Side-chain replacements in a nanobody against an SCP2 protein

The target is the SCP2 sterol-binding domain-containing protein from Thermoleophilaceae bacterium.

Target sequence: MKPLVGRVVRFVSRRIAAADRERLERALRGPLRRRAVLWTLFGAMPRFIRRRALERENIVVEWRITGRPDGRDDVRQLVIGDGAAAVLEGEPHEADLILTLSGVDFLLVATGNAMGPALFVSGALELEGDPWLAMRLPRIFGAPGPPRERRPTA

Starting nanobody binder, numbered sequentially along the chain: QVQLQESGGGLVQAGGSLRLSCTYSGQTFRIISMGWFRQAPGKERETVATIWWRNDKTQYADAVKGRFTISRDNAKDTVYLEMNSLKPEDTAVYYCASLVIESDGEGVINWGQGTQVTVSS

Modelled complex:
Amino acid sequence: MKPLVGRVVRFVSRRIAAADRERLERALRGPLRRRAVLWTLFGAMPRFIRRRALERENIVVEWRITGRPDGRDDVRQLVIGDGAAAVLEGEPHEADLILTLSGVDFLLVATGNAMGPALFVSGALELEGDPWLAMRLPRIFGAPGPPRERRPTA
Amino acid sequence: QVQLQESGGGLVQAGGSLRLSCTYSGQTFRIISMGWFRQAPGKERETVATIWWRNDKTQYADAVKGRFTISRDNAKDTVYLEMNSLKPEDTAVYYCASLVIESDGEGVINWGQGTQVTVSS
């Protein structure tokens, strides 16, 4: 990751960590601000994918972001394949995994301020498709601390 | 703490069949999915088949579609992999795995010890 991008990510992550949930919800109620935030998060998403994941993964992850004032979802697909990644509008491909969560929760997860498994347990994150892919997403994005794995003792 | 015990592996002629079993125990958890994975010598571990616990939806690797079937029996706390029309390329160590939410709310993947399947020509 480029040094400037890393500094910006850490700054944003810390700002989001300091904000209470009600403040974040109010900030995302405005359609323009919501669109700008989502455009930024999804636009940056391919840049955080590890090289190994780009070379080895062939997946489609669909994000359904709830919380629009009009009741509709913002839908995007992350497509990884053939050494490349892109985020597409809508749902042009059949998804291997569909993740549904609010704009605030997406912002919290994307900035490292919430964990996907915790959101799933609470019902704030809905999962459809391949849950094993969901559990490896942090590794795909190079997040520290993969899901806990237990191997049998010898 | 989930415990997984695989059985049913062995040596079989090409075109033959085997059924693998995976018994799970330690019921203080919420199972999300279980599955079978395999690793051939010198290769990365790969998904073979998975089953969603909430609705029994299954997914299969392309290489095994139409030949392998994953199923479960809740009365016996067991997940099966029925393998038919076996090919030498199916030779691998087969692992059962569970994706669970533990009592502390964390997601955990538990792996079995694996069972060898060898398909001879």

Every structure and outcome here is computed, and none is measured in an experiment.

1. Gly107, in the binder's CDR3 loop, only grazes target Pro117, Met135 and Arg148. What does G107L do?

Prediction: Predicted affinity rises sharply, and this variant becomes the parent, the design on which further replacements are made. Leu107 rests against target Pro117, Val121 and Met135, probably covering a nonpolar patch that glycine leaves open. Binder Glu106 also takes over from Asp104 in a salt bridge with target Arg148.

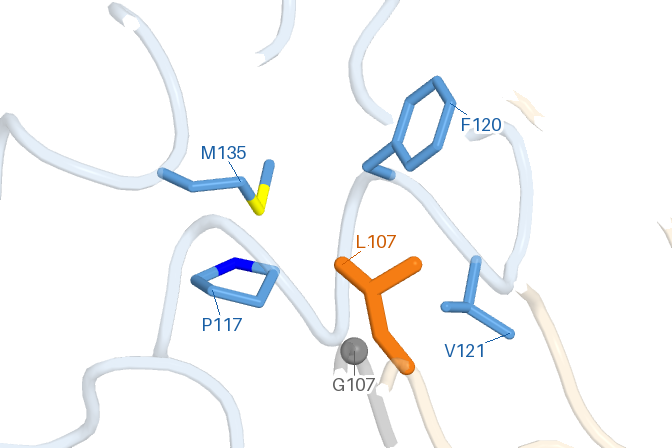
G107L is shown with the old residue in gray, the new one in orange, and target Pro117, Phe120, Val121 and Met135 in blue. These views use one predicted model apiece and draw its polar contacts as dashes; the text follows the consensus of the predictions, so the two can differ.

2. Binder Ser33 in CDR1 touches and hydrogen-bonds to target Trp132, while Ile101 and Val108 in CDR3 lie against target Val121 and Arg150, respectively. How does S33H/I101R/V108A fare?

Prediction: It ranks far worse, and the parent stays. No reliable binding arrangement emerges. Crowding target Trp132 or putting a charge beside Val121 could be responsible, but the three effects cannot be separated.

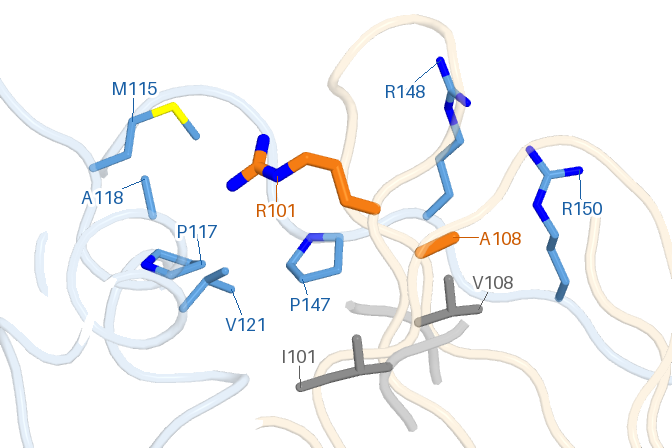
V108A and I101R appear with target residues including Pro117, Val121, Arg148 and Arg150.

3. In CDR3, Leu99 contacts target Pro131, Trp132 and Met135, and Asn110 brushes target Arg150. What follows from L99I/N110F?

Prediction: The pair is disfavored by the calculation and is dropped. Ile99 keeps the same partners and Phe110 lies against target Arg150, so the new side-chain contacts do not explain the decline.

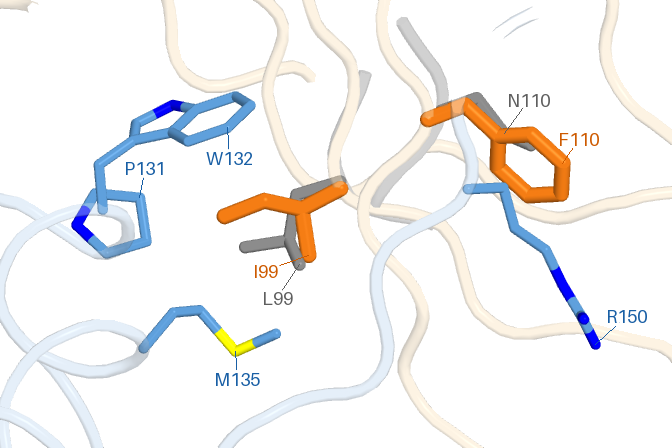
L99I/N110F is shown with target Pro131, Trp132, Met135 and Arg150.

4. Ile32 in CDR1 sits against target Phe120, and Gly105 in CDR3 just reaches target Val121. How does I32N/G105L compare with the parent?

Prediction: Predicted affinity falls steeply, so the parent is retained. The binder cannot be placed with confidence. A polar asparagine may suit target Phe120 poorly, although the added bulk at binder position 105 could also matter.

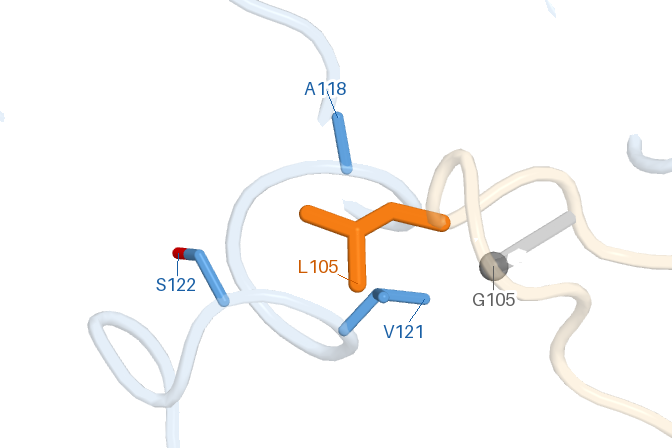
G105L is overlaid on the parent's pose beside target Ala118, Val121 and Ser122.

5. Glu102 in CDR3 forms salt bridges with target Arg148 and Arg150. What is the effect of E102D?

Prediction: The variant ranks worse and is not kept. Asp102 pairs with target Arg150 alone. It carries the same charge but is one carbon shorter, and probably cannot reach both arginines.

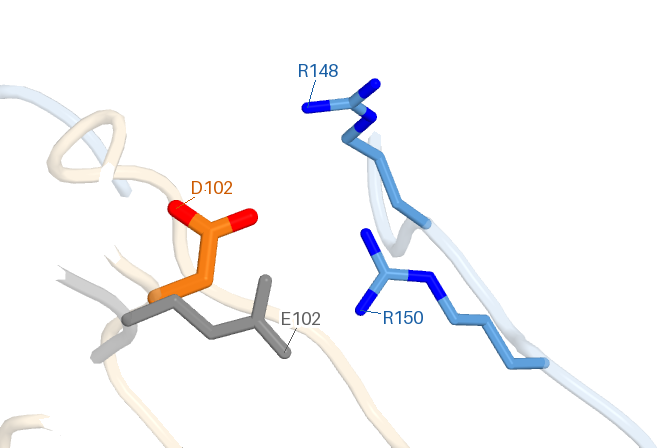
E102D is shown beside target Arg148 and Arg150.

6. Target Trp132 has marginal contact with binder Met34 in CDR1 and firmer contact with Thr50 in CDR2. Binder Gly105 skims target Val121. What happens with M34F/T50E/G105F?

Prediction: The calculation strongly disfavors it, leaving the parent in place. There is no dependable model of the complex. A buried charge beside target Trp132 is one possible cause, but either new phenylalanine might contribute.

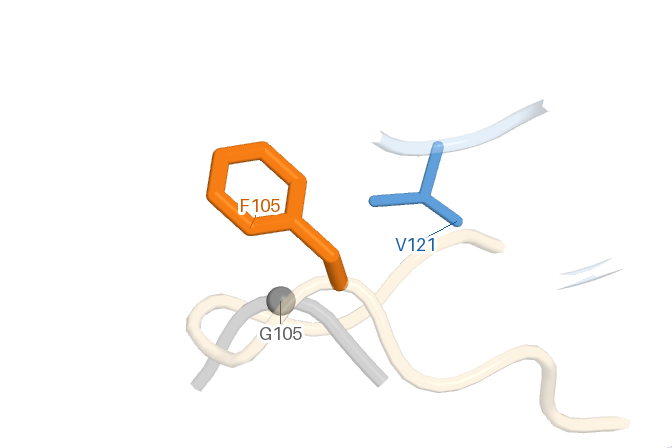
G105F is superimposed on the parent's pose next to target Val121.

7. Trp52 in CDR2 lies on target Leu127, Gly129 and Pro131, and binder Leu99 meets target Pro131, Trp132 and Met135. Where does W52Y/L99I rank?

Prediction: It ranks better and becomes the parent. Tyr52 touches target Leu127 and Pro131 and hydrogen-bonds to the Leu127 backbone, while Ile99 keeps leucine's partners. Binder Ser33 gains contact with target Pro131, and binder Ile109 with target Met135. A ring bearing a hydroxyl may suit this mix of nonpolar surface and exposed backbone, though neither replacement is tested alone.

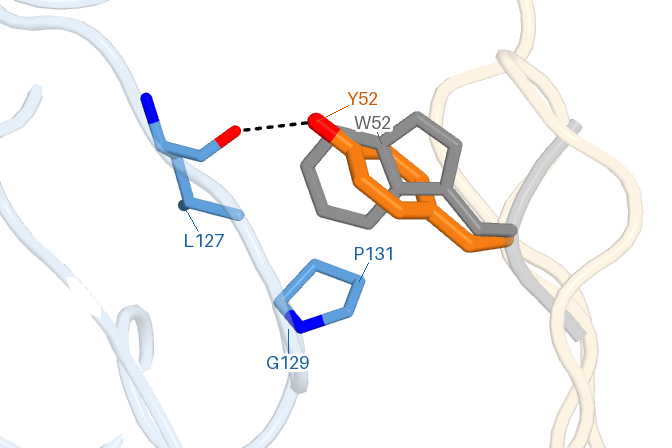
W52Y appears with target Leu127, Gly129 and Pro131.

8. Binder Ser33 now touches target Pro131 and Trp132, hydrogen-bonding to the latter, while binder Gly105 hardly meets target Val121. What does S33A/G105Y do?

Prediction: Predicted affinity is about the same, and the parent stays. Tyr105 leans on target Val121, Ala33 only grazes target Pro131, and binder Thr50 takes over the hydrogen bond to target Trp132. Binder Tyr52 moves its bond from the backbone of target Leu127 to that of Gly129. Gains and losses plausibly cancel.

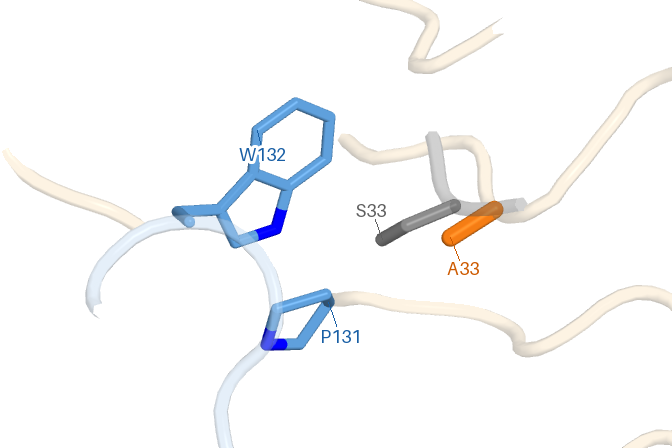
S33A is shown with target Pro131 and Trp132.

9. Ile109 in CDR3 contacts target Trp132, Met135, Pro147 and Glu149, and its backbone pairs with that of target Arg148 and Arg150. How does I109A fare?

Prediction: There is a large fall in predicted affinity, and the replacement is discarded. Ala109 keeps the backbone hydrogen bonds but loses the side-chain packing. This suggests that strand pairing needs the support of a sizeable nonpolar side chain here.

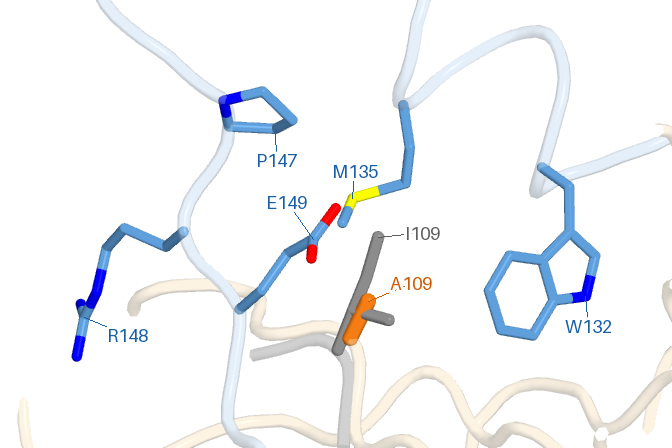
I109A appears among target Trp132, Met135, Pro147, Arg148 and Glu149.

10. Binder Gly105 makes only glancing contact with target Val121. What does G105Y do on its own?

Prediction: It ranks worse, so the parent keeps glycine. Tyr105 settles against target Val121 with no contact lost elsewhere, which leaves the decline unexplained.

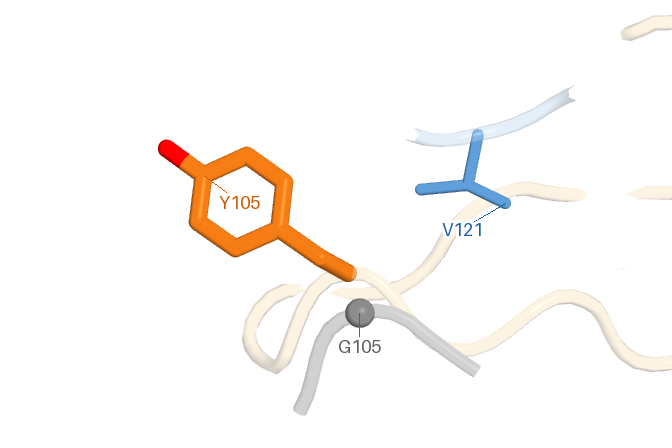
G105Y is shown next to target Val121.

11. In CDR3, Gly105 and Glu106 lightly touch target Val121 and Arg148, respectively. What is the result of G105Y/E106S?

Prediction: The calculation disfavors the pair, and the parent stands. Tyr105 meets target Val121 and Ser106 hydrogen-bonds to target Arg148, while binder Gln1 and Ile109 lose contact with target Arg150 and Glu149, respectively. The new bond apparently does not offset the cost of tyrosine in this parent.

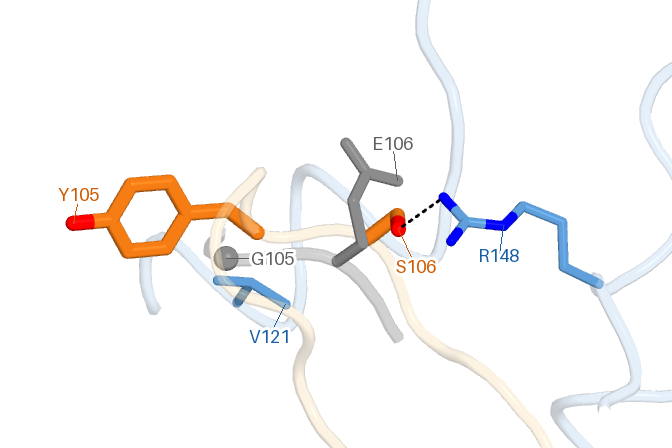
G105Y/E106S appears with target Val121 and Arg148.

12. Binder Glu102 forms a salt bridge with target Arg150, which binder Asn110 brushes. Binder Leu107 nestles among target Pro117, Phe120, Val121 and Met135. How does E102K/L107Q/N110R rank?

Prediction: It ranks far worse and is set aside, with no trustworthy placement on the target. Positive charges near target Arg150 and a polar amide in the nonpolar patch are both plausible causes, but neither is isolated.

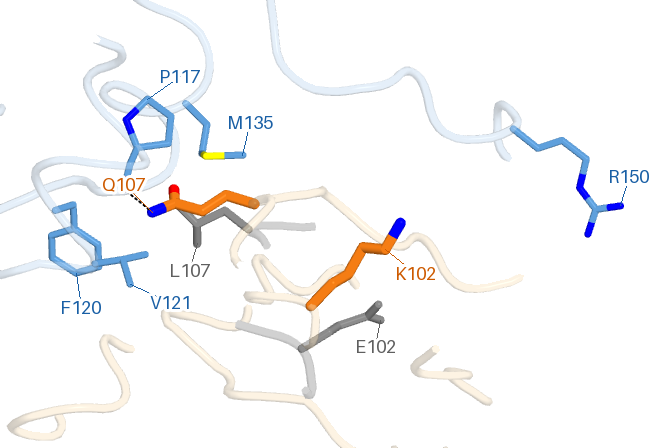
L107Q and E102K are shown with target Pro117, Phe120, Val121, Met135 and Arg150.

13. Asp56 in CDR2 has no consistent target contact, and binder Gly105 scarcely reaches target Val121. What comes of D56G/G105Y?

Prediction: Predicted affinity falls a long way, and the parent is unchanged. Gly56 finds no stable partner, Tyr105 only skims target Val121, and binder Ile101 loses its hold on that valine. Because G105Y alone costs less, D56G seems to add to the loss, perhaps by loosening CDR2.

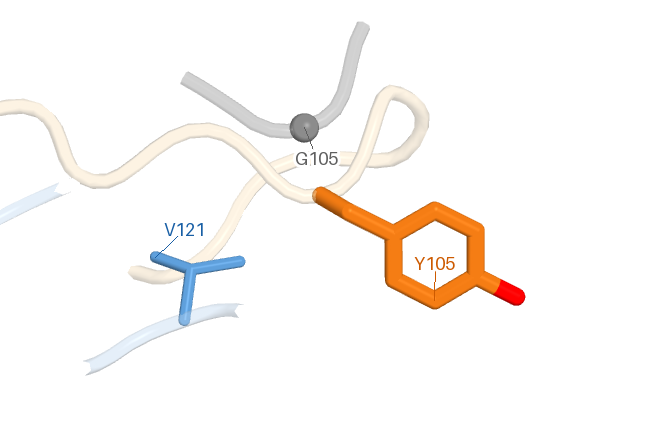
The G105Y replacement of this variant is drawn beside target Val121.

14. Arg30 in CDR1 makes no lasting contact with the target. What is the effect of R30F?

Prediction: It is heavily disfavored by the calculation, and the parent stays. Phe30 reaches target Phe120 and Val121, and binder Thr50 and Tyr52 gain contacts. However, binder Ser33 loses its packing and hydrogen bond with target Trp132, and binder Glu44 loses its salt bridge to target Arg56. Seating the ring may shift the binder in a way this parent tolerates poorly.

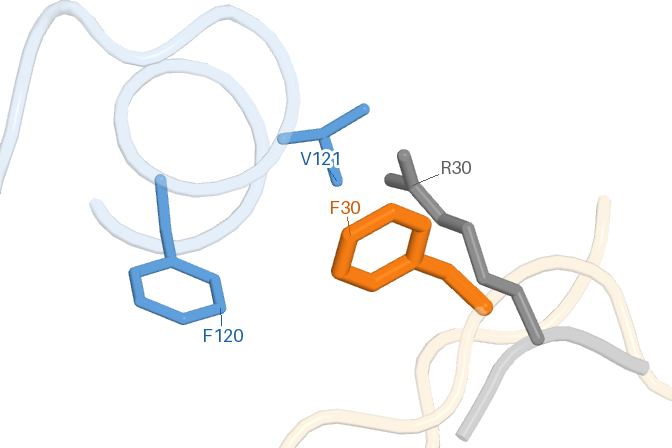
R30F is shown with target Phe120 and Val121, with the parent laid onto the new pose.

15. Binder Leu107 fits against target Pro117, Phe120, Val121 and Met135. What does L107G do in the current parent?

Prediction: The variant ranks far worse, so leucine remains. Gly107 makes only faint contact with target Pro117, Met135 and Arg148, and new contacts from binder Ile101 and Glu106 do not compensate. Together with variant 1, this supports the value of filling the nonpolar patch.

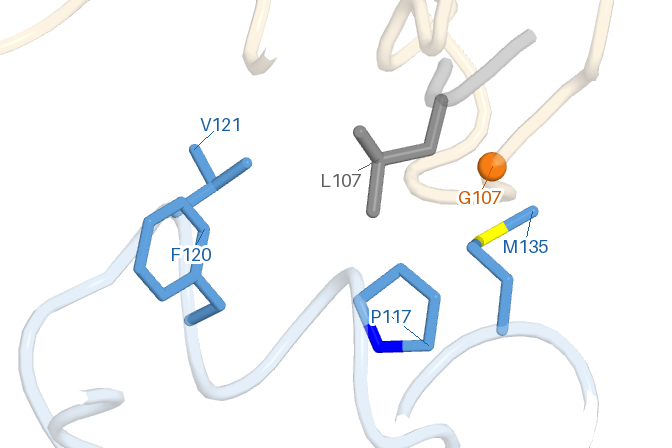
L107G appears with target Pro117, Phe120, Val121 and Met135.

16. Binder Arg30 lacks a steady partner, binder Ser33 touches target Pro131 and hydrogen-bonds to Trp132, and binder Gly105 grazes target Val121. How does R30F/S33A/G105Y fare?

Prediction: The combination is favored by the calculation and becomes the parent. Phe30 lies on target Phe120 and Val121, Ala33 on target Pro131, and Tyr105 across target Met115, Pro117, Ala118 and Val121. Binder Thr50 hydrogen-bonds to target Trp132 and binder Gln59 to the target Gly129 backbone, although the binder loses the Glu44 salt bridge and Tyr52's bond to target Leu127. Since R30F and G105Y each rank lower alone and S33A/G105Y is neutral, the replacements appear to depend on one another. The small alanine may permit a pose that seats both rings.

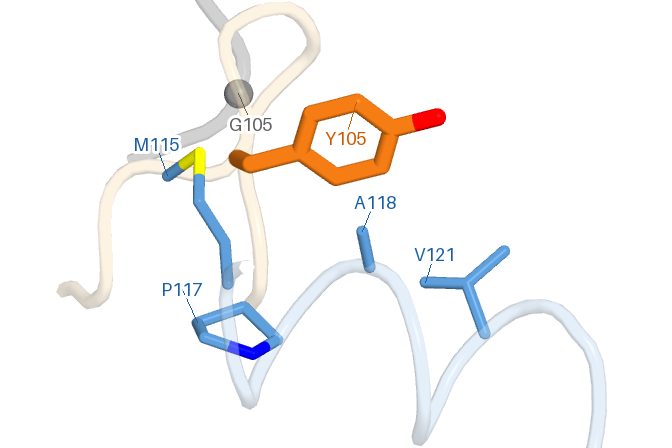
G105Y is shown with target Met115, Pro117, Ala118 and Val121, with the previous parent laid onto the new pose.

17. Arg54 in CDR2 hydrogen-bonds to the backbone of target Phe120. What does R54S change?

Prediction: The ranking is essentially level, and the parent is kept. Ser54 has no persistent target contact, which suggests that the arginine's bond contributes little.

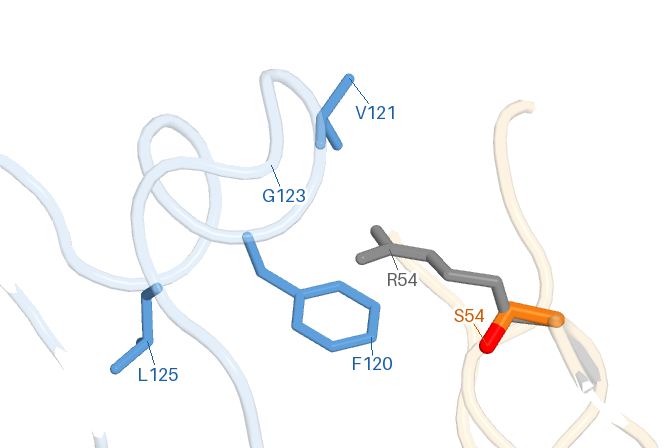
R54S appears with target Phe120, Val121, Gly123 and Leu125.

The best design overall is variant 16, which carries R30F/S33A/W52Y/L99I/G105Y/G107L. It ranks far better than the starting nanobody, and its interface is predicted with confidence.

Final sequence: QVQLQESGGGLVQAGGSLRLSCTYSGQTFFIIAMGWFRQAPGKERETVATIYWRNDKTQYADAVKGRFTISRDNAKDTVYLEMNSLKPEDTAVYYCASIVIESDYELVINWGQGTQVTVSS

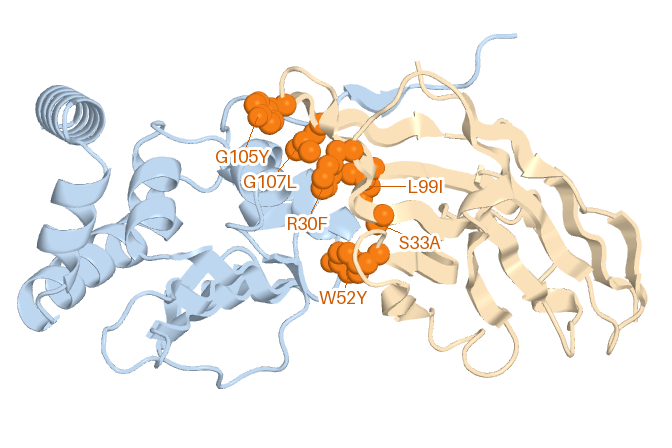
The final complex is shown with the target in pale blue, the binder in pale orange, and the side chains that differ from the start as orange spheres.

Against this target, the predictions most clearly favor sizeable nonpolar side chains at binder positions 107 and 109, where leucine and isoleucine cover the surface around target Pro117, Met135 and Pro147. Binder Leu107, Ile109 and Trp111 also pair through their backbones with the target strand from Arg148 to Arg150. Acidic side chains complement the arginines of that strand, with glutamate preferred to aspartate at binder position 102.

Around target Pro131 and Trp132, the favored design combines nonpolar packing with hydrogen bonds, using binder Thr50 and the jointly introduced Tyr52 and Ile99. Binder Ile32 and Ile101 meet the target helix bearing Phe120 and Val121. Aromatic rings at binder positions 30 and 105 extend that coverage, but among these variants they are favored only together and with Ala33.

The predictions argue against shrinking binder residue 107 or 109, shortening Glu102, or adding either of those rings alone. Less certainly, because the replacements come in groups, they disfavor polar or charged side chains facing the target's nonpolar patches and positive charges near its Arg150.